Researcher: The target is a DUF4826 domain-containing protein from Alteromonadales, possibly just one domain of it: MTEKLEPLTEEQIQNWAREQFQKANQFLAQEGVLFDSVDTEKSRYLPPLVAIWKIKALDSKVYWVLTGDLPTDFMLASVADDARSALKHFSMSWQIKAENLVQNNASNDESQTAYAKLLADRAERIYLLQERAELWK

The starting nanobody, numbered sequentially along its chain: QVQLAESGGGLVQPGGSLRLSCSASGGTGRIEYMGWYRQAPGKQRELVASIIIQFDRLTNYADSVKGRFTISRDNVEKRVYLEMNNLKPEDTAVYYCNALTDSSNYWGQGTQVTVSS

A model of the two together, with the target as the first chain:
Amino acid sequence: MTEKLEPLTEEQIQNWAREQFQKANQFLAQEGVLFDSVDTEKSRYLPPLVAIWKIKALDSKVYWVLTGDLPTDFMLASVADDARSALKHFSMSWQIKAENLVQNNASNDESQTAYAKLLADRAERIYLLQERAELWK
Amino acid sequence: QVQLAESGGGLVQPGGSLRLSCSASGGTGRIEYMGWYRQAPGKQRELVASIIIQFDRLTNYADSVKGRFTISRDNVEKRVYLEMNNLKPEDTAVYYCNALTDSSNYWGQGTQVTVSS
């Protein structure tokens, strides 16, 4: 087993996090949510896999936002006390969504099938991440 | 409740091009999927093209339109487009926009595309 790049430099981690934050803000803007501030102490970065952002919007609502090599998603911060719990909620939500996509695909559209498989696969991956207590201090 | 509005249909000669647009408004549900379907007289409604909104590299096309039609989404607005090139008489149909949320399917009222010399 030779090198996939395992260790990231501090600079690579910072650049990756910057890209994920831009992705989170672009997503929120598309949802009509205007960024105000990020809670850097509650936000968690698991580079290069996922970033979980706790973001306050101008409407005073607070959200968890999930970014990474996965579809971007968000939820009200009130549903989870911390980033680890938020990640578990995203995993559960995506498993349900994947099941609904399969059941509501009367046209047998391959794009819906592929999306359901992606959500199920990514839901499993983020579930396993939240199970690893050493990642969450 | 999501409301869908199609535009861009019309009469065109064979080999011509049209661009259909579908805009979504209203509702609190997040749209996951948008697609274009068509129905010719005496035929069943069939998928033309579809796109996953939050992962837009996932698209699908009917075999009969591959290489001629392209689906895309707007980066900001809740809008999808269908670019139709090299149109043929068999593309004549009413084209419907479809959107899927967590809980419901929504359909537009349709826009007529007629390809005739």

Modeller: All structures and binding effects here are computed, not measured, and could be mistaken.

Researcher: Gain, loss or no change from R30->D in the binder's CDR1?

Modeller: A predicted loss. R30 lies against the target's F27 and E31 and forms a salt bridge with its D73, despite the like charge of its K97 nearby. Aspartate keeps no steady contact, probably because it is too short and has the wrong charge for those acids. The starting design remains the reference.

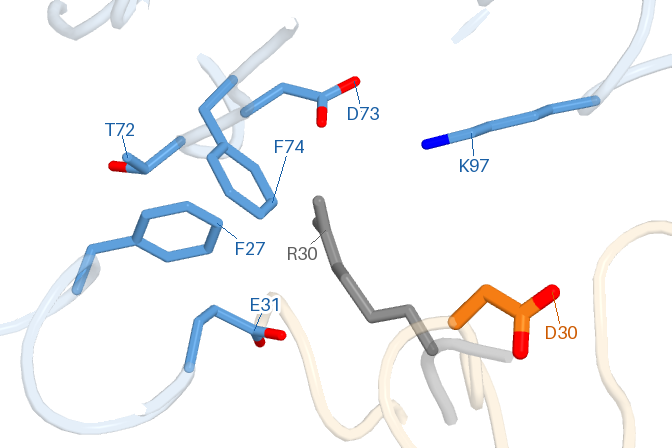
R30->D near the target's F27, E31, D73 and K97, with the old side chain gray, the new one orange and target residues blue. Each close-up shows one of several predicted models, with close polar atoms joined by dashes; the text goes by what most predictions agree on, which may be fewer bonds.

Researcher: Could E32->T, also in CDR1, boost binding?

Modeller: No, predicted binding falls sharply. E32 rests on the target's K97, forms a salt bridge with it and hydrogen-bonds to the target's Y115. With threonine, the binder has no reliable placement. A short, neutral side chain presumably cannot replace that anchor, so E32 stays.

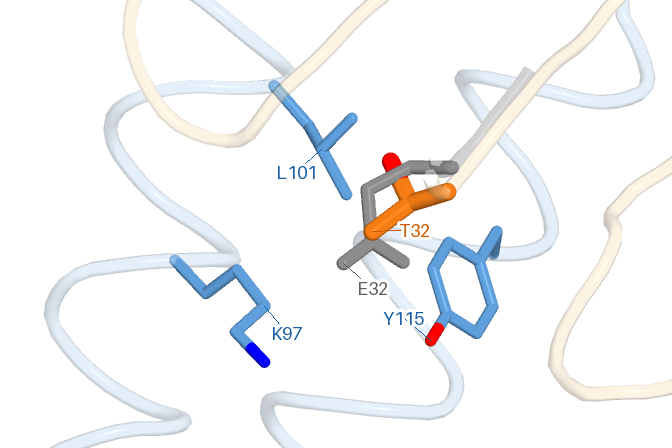
E32->T beside the target's K97, L101 and Y115.

Researcher: Up, down or flat: how does S50->R in CDR2 affect binding?

Modeller: Up, in the prediction. Serine hydrogen-bonds to the target's D109 and S111, whereas arginine gives up D109 and both bonds to and packs against S111. The whole pose shifts. The binder's Y33 gains contact with the target's S111 and Q112 backbone, its E32 trades packing on K97 for Y115, and its Y37 loses a hydrogen bond to S107. The benefit may come from this reseating as much as from arginine itself. This candidate becomes the reference.

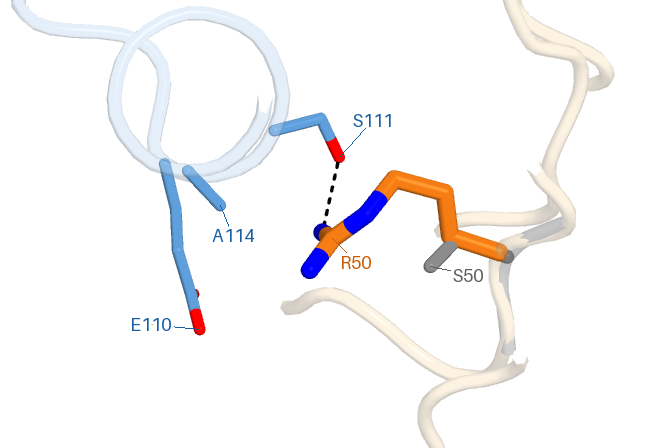
S50->R near the target's E110, S111 and A114, with the old binder laid onto the new pose.

Researcher: Does F55->D in CDR2 retain, exceed or fall short of the reference's binding?

Modeller: It is predicted to fall short. F55 nestles against the target's D69, L70, P71 and L118. Aspartate leaves that patch for a salt bridge with the target's K23, and brings its negative charge close to D69. The binder's I52 and Q54 pick up contact with P71, but that apparently doesn't repay the loss of the ring. F55 stays.

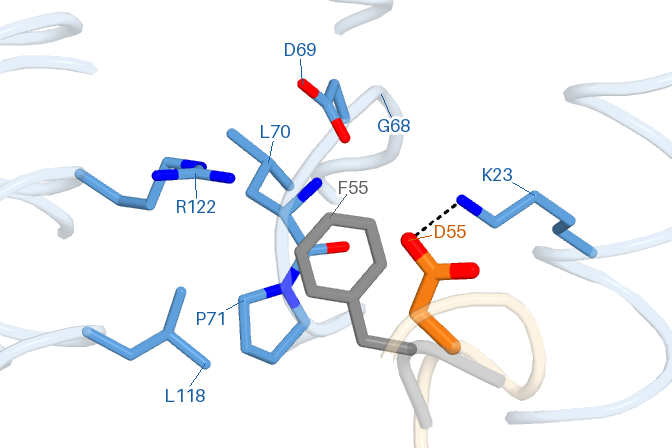
F55->D among the target's K23, D69, L70, P71 and L118.

Researcher: What would you expect R50->K to do, if anything?

Modeller: Probably weaken binding a great deal. Arginine's hydrogen bond and packing with the target's S111 give way to a complex with no dependable pose. Lysine keeps the positive charge, so charge alone seems insufficient. Arginine's longer reach and flat guanidinium group may be what counts, and it stays.

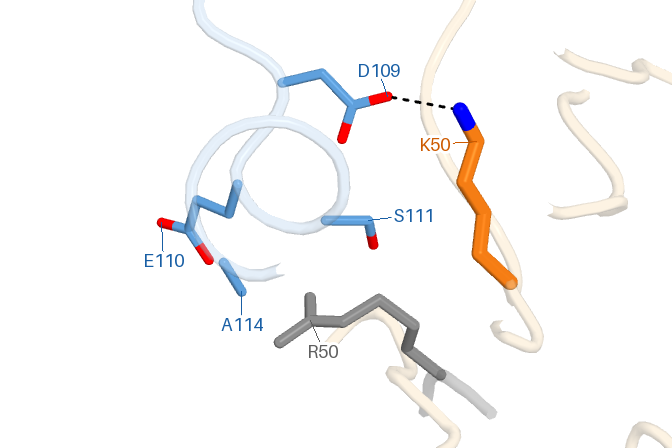
R50->K near the target's D109, E110, S111 and A114.

Researcher: Is F55->Y a gain, a loss or no change?

Modeller: A computed gain. Tyrosine preserves the packing on the target's D69, L70, P71 and L118, and adds hydrogen bonds to R122 and to D69, including its backbone. The binder's Q54 loses a hydrogen bond to the target's Q30. The patch appears to suit a ring with a polar tip, which covers its hydrophobic part and engages its charged rim. This is the new reference.

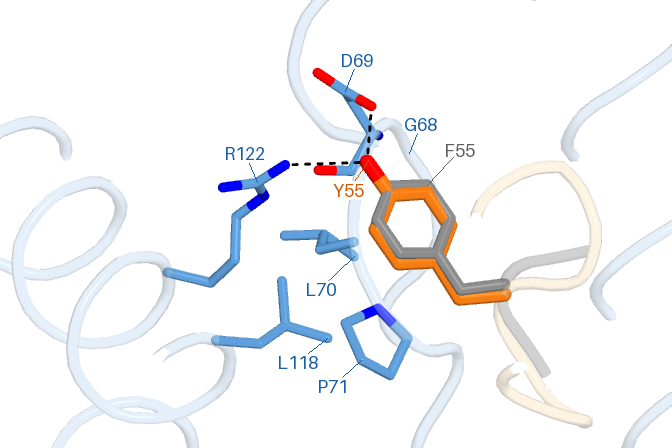
F55->Y among the target's D69, L70, P71, L118 and R122.

Researcher: Could Q54->E + D56->P, both in CDR2, improve binding?

Modeller: No, they likely reduce it. Glutamate keeps Q54's packing on the target's F27 and its backbone hydrogen bond with T72, and adds packing on P71 and T72. Neither residue at binder position 56 touches the target steadily. The binder's R73 gains a hydrogen bond to the target's Q30, while its E32 loses the one to Y115. This candidate alone can't say which substitution is responsible, and the reference stands.

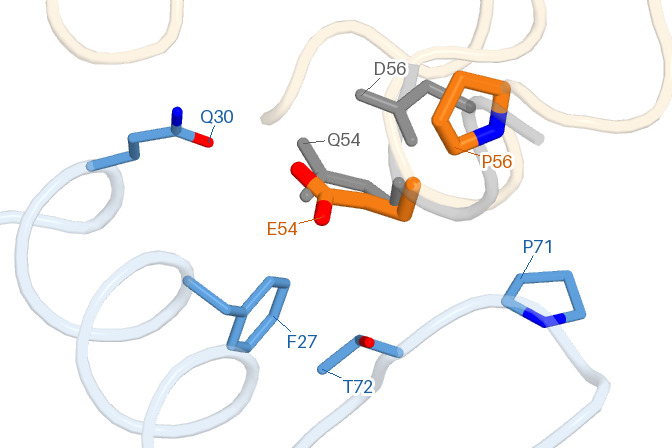
Q54->E + D56->P, with the target's F27, Q30, P71 and T72.

Researcher: Up, down or flat for Q54->E alone?

Modeller: Down, as modelled. The contacts with the target's F27 and T72 are unchanged, but the binder's E32 again loses its hydrogen bond to Y115. A negative charge may be unwelcome beside hydrophobic F27 and near the target's acidic E31. It isn't carried forward.

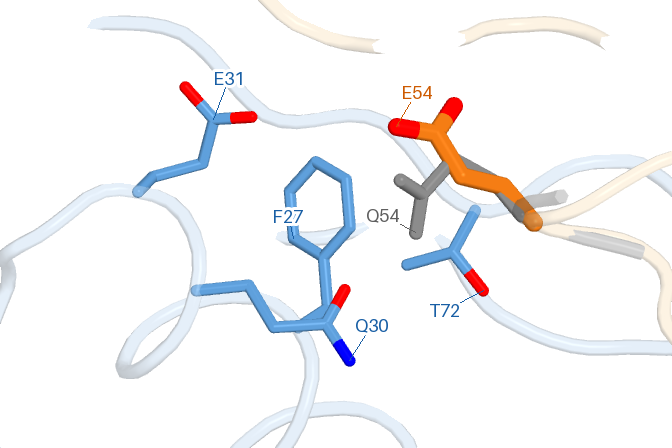
Q54->E near the target's F27, Q30, E31 and T72.

Researcher: Does D56->P alone match, exceed or fall short of the reference?

Modeller: It falls short in the prediction. Position 56 has no lasting target contact before or after, and the binder's Q54 even gains contacts with the target's Q30, P71 and T72. The contacts don't explain the loss, though proline may constrain the loop unfavorably. D56 stays.

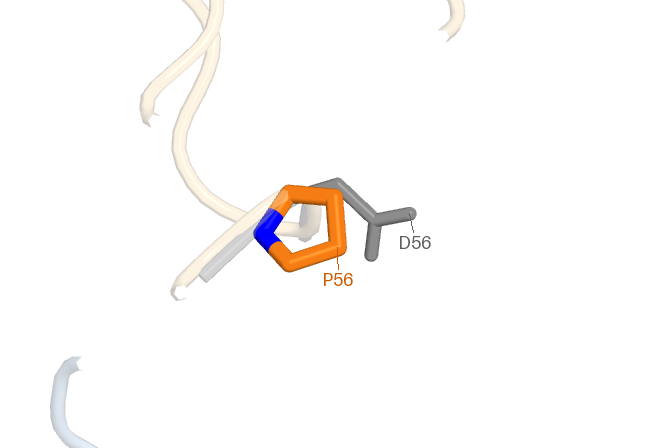
D56->P, with no target residue close enough to be drawn.

Researcher: What would you expect from Y55->W?

Modeller: Probably much weaker binding. Tryptophan still covers the target's D69, L70, P71 and L118, and leans on R122, but tyrosine's hydrogen bonds to D69 and R122 disappear. The binder's R30 also loses a salt bridge to the target's E31, and its Y33 a hydrogen bond to D109. The bulkier ring may disturb the wider fit while offering no hydroxyl. Y55 stays.

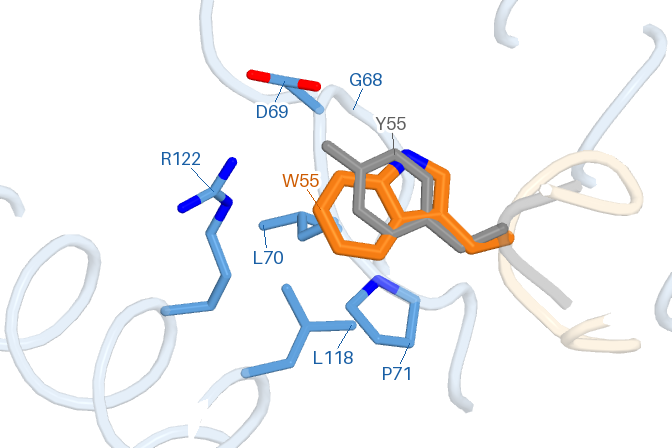
Y55->W among the target's D69, L70, P71, L118 and R122.

Researcher: Gain, loss or no change from R50->H + L100->F, the latter in CDR3?

Modeller: A large predicted loss. Histidine keeps arginine's hydrogen bond and packing with the target's S111. Phenylalanine leaves the target's Y115, where leucine rests, for L101 and Q112, and the binder's E32 loses its hydrogen bond to Y115. A looser hold on Y115 could matter, but the two substitutions can't be judged separately. Neither is kept.

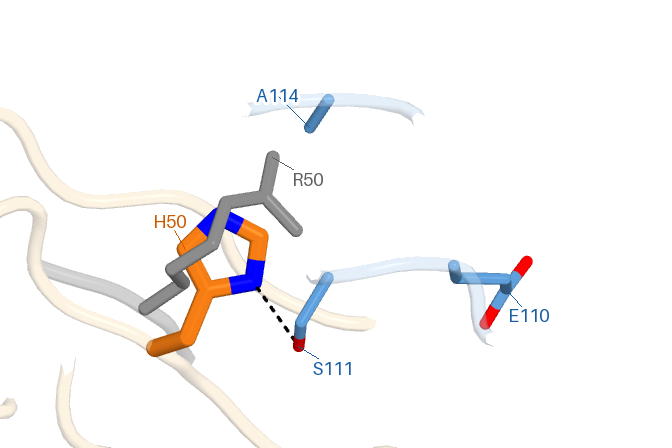
R50->H near the target's E110, S111 and A114.

Researcher: Could Y55->L strengthen binding?

Modeller: No, it likely weakens it greatly. Leucine touches the target's D69 and L70 but loses P71, L118 and all of tyrosine's hydrogen bonds. Next door, the binder's Q54 gains packing on P71 but loses its backbone bond with T72. Hydrophobicity alone seems not to be enough here without the ring's reach and polar tip. The reference is unchanged.

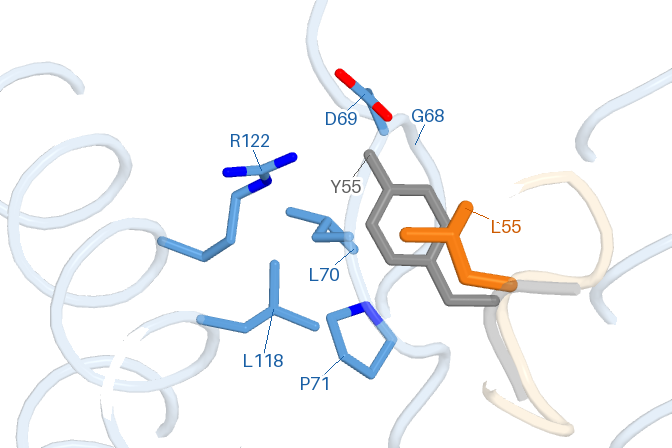
Y55->L among the target's D69, L70, P71, L118 and R122.

Researcher: Up, down or flat with R50->N + Y55->K?

Modeller: Far down, by prediction. The pair replaces both the arginine on the target's S111 and the tyrosine bonded to its D69 and R122, and no trustworthy pose emerges. Lysine might seem a partner for D69, but it lacks a ring and could be repelled by R122. The loss can't be assigned to either substitution, and both are dropped.

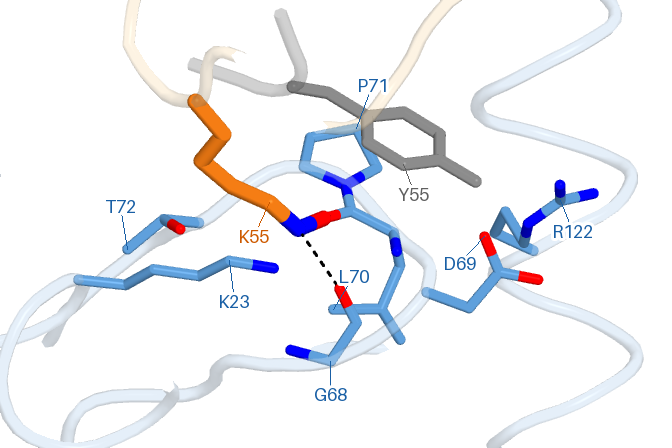
Y55->K near the target's K23, D69, L70, P71 and R122.

Researcher: Does Q54->V + R57->E, both in CDR2, retain, exceed or fall short of the reference's binding?

Modeller: It is predicted to exceed it. Valine keeps the backbone hydrogen bond with the target's T72 and moves its packing from F27 to P71 and Y115, plausible partners for a small hydrophobic side chain. Binder position 57 makes no steady contact as either residue. The binder's D56 gains a salt bridge with the target's K23, its N98 a hydrogen bond to D109 and its R30 packing on E31, while its L58 leaves L118. Neither substitution can take the credit alone, and both enter the reference.

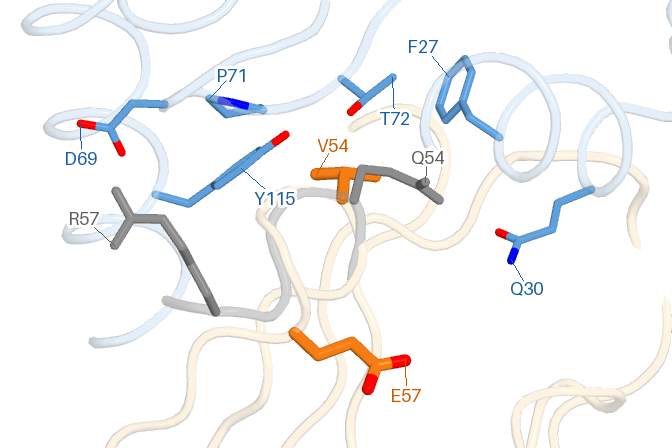
Q54->V + R57->E, with the target's F27, P71, T72 and Y115.

Researcher: What would you expect D56->P to do in this background?

Modeller: Probably weaken binding severely. D56 now has a salt bridge with the target's K23, which proline cannot form, and the candidate has no convincing pose. Since proline is also unfavorable without that bridge, a constrained backbone may add to the cost. D56 stays.

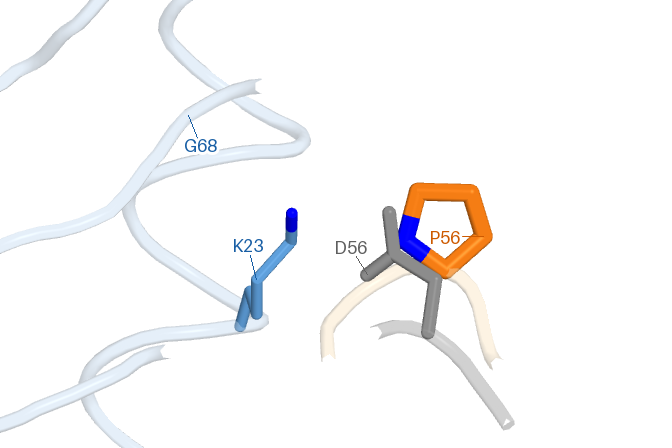
D56->P near the target's K23 and G68, with the variant laid onto the earlier design's pose.

Researcher: Gain, loss or no change from R50->I?

Modeller: A modelled loss. Isoleucine still packs against the target's S111 but cannot hydrogen-bond through its side chain. The binder's Y33, Y37 and N98 all gain contacts with S111 and lose their hydrogen bonds to D109. Arginine may therefore help hold the arrangement around D109 without bonding to it directly. The reference stands.

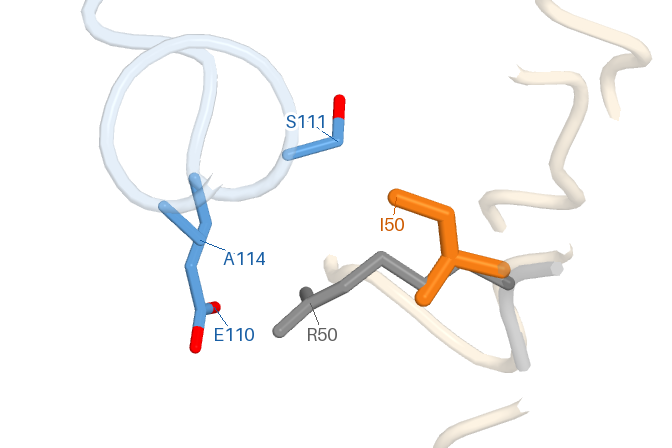
R50->I near the target's E110, S111 and A114.

Researcher: Which design is best overall?

Modeller: The one carrying S50->R + Q54->V + F55->Y + R57->E. It is predicted to bind far better than the start, with a confidently modelled interface.

Its sequence: QVQLAESGGGLVQPGGSLRLSCSASGGTGRIEYMGWYRQAPGKQRELVARIIIVYDELTNYADSVKGRFTISRDNVEKRVYLEMNNLKPEDTAVYYCNALTDSSNYWGQGTQVTVSS

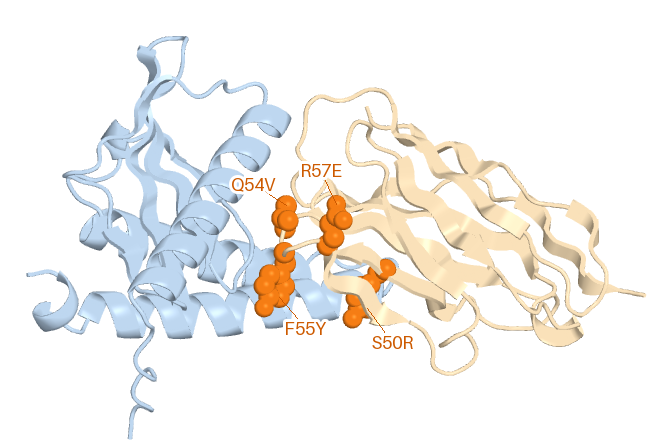
The final complex, with the target pale blue, the binder pale orange and the side chains that differ from the start as orange spheres.

Researcher: What does this target want from a binder?

Modeller: In CDR1, the predictions favor a long positive side chain at 30 for the target's D73 and an acid at 32 for its K97 and Y115. In CDR2, they favor arginine at 50 against S111, aspartate at 56 for K23, and tyrosine at 55 to cover L70, P71 and L118 while bonding to D69 and R122. Valine at 54 is favored together with glutamate at 57. The binder's Y33, Y37, N98 and N105 hydrogen-bond to the target's D109, and its I52 and L100 pack on Y115, though none of these is varied alone.

The predictions disfavor an acid at 30, 54 or 55, threonine at 32, proline at 56, and leucine or tryptophan at 55. They also disfavor replacing arginine at 50, even with lysine, so a matching charge or similar hydrophobicity is no guarantee of a matching fit.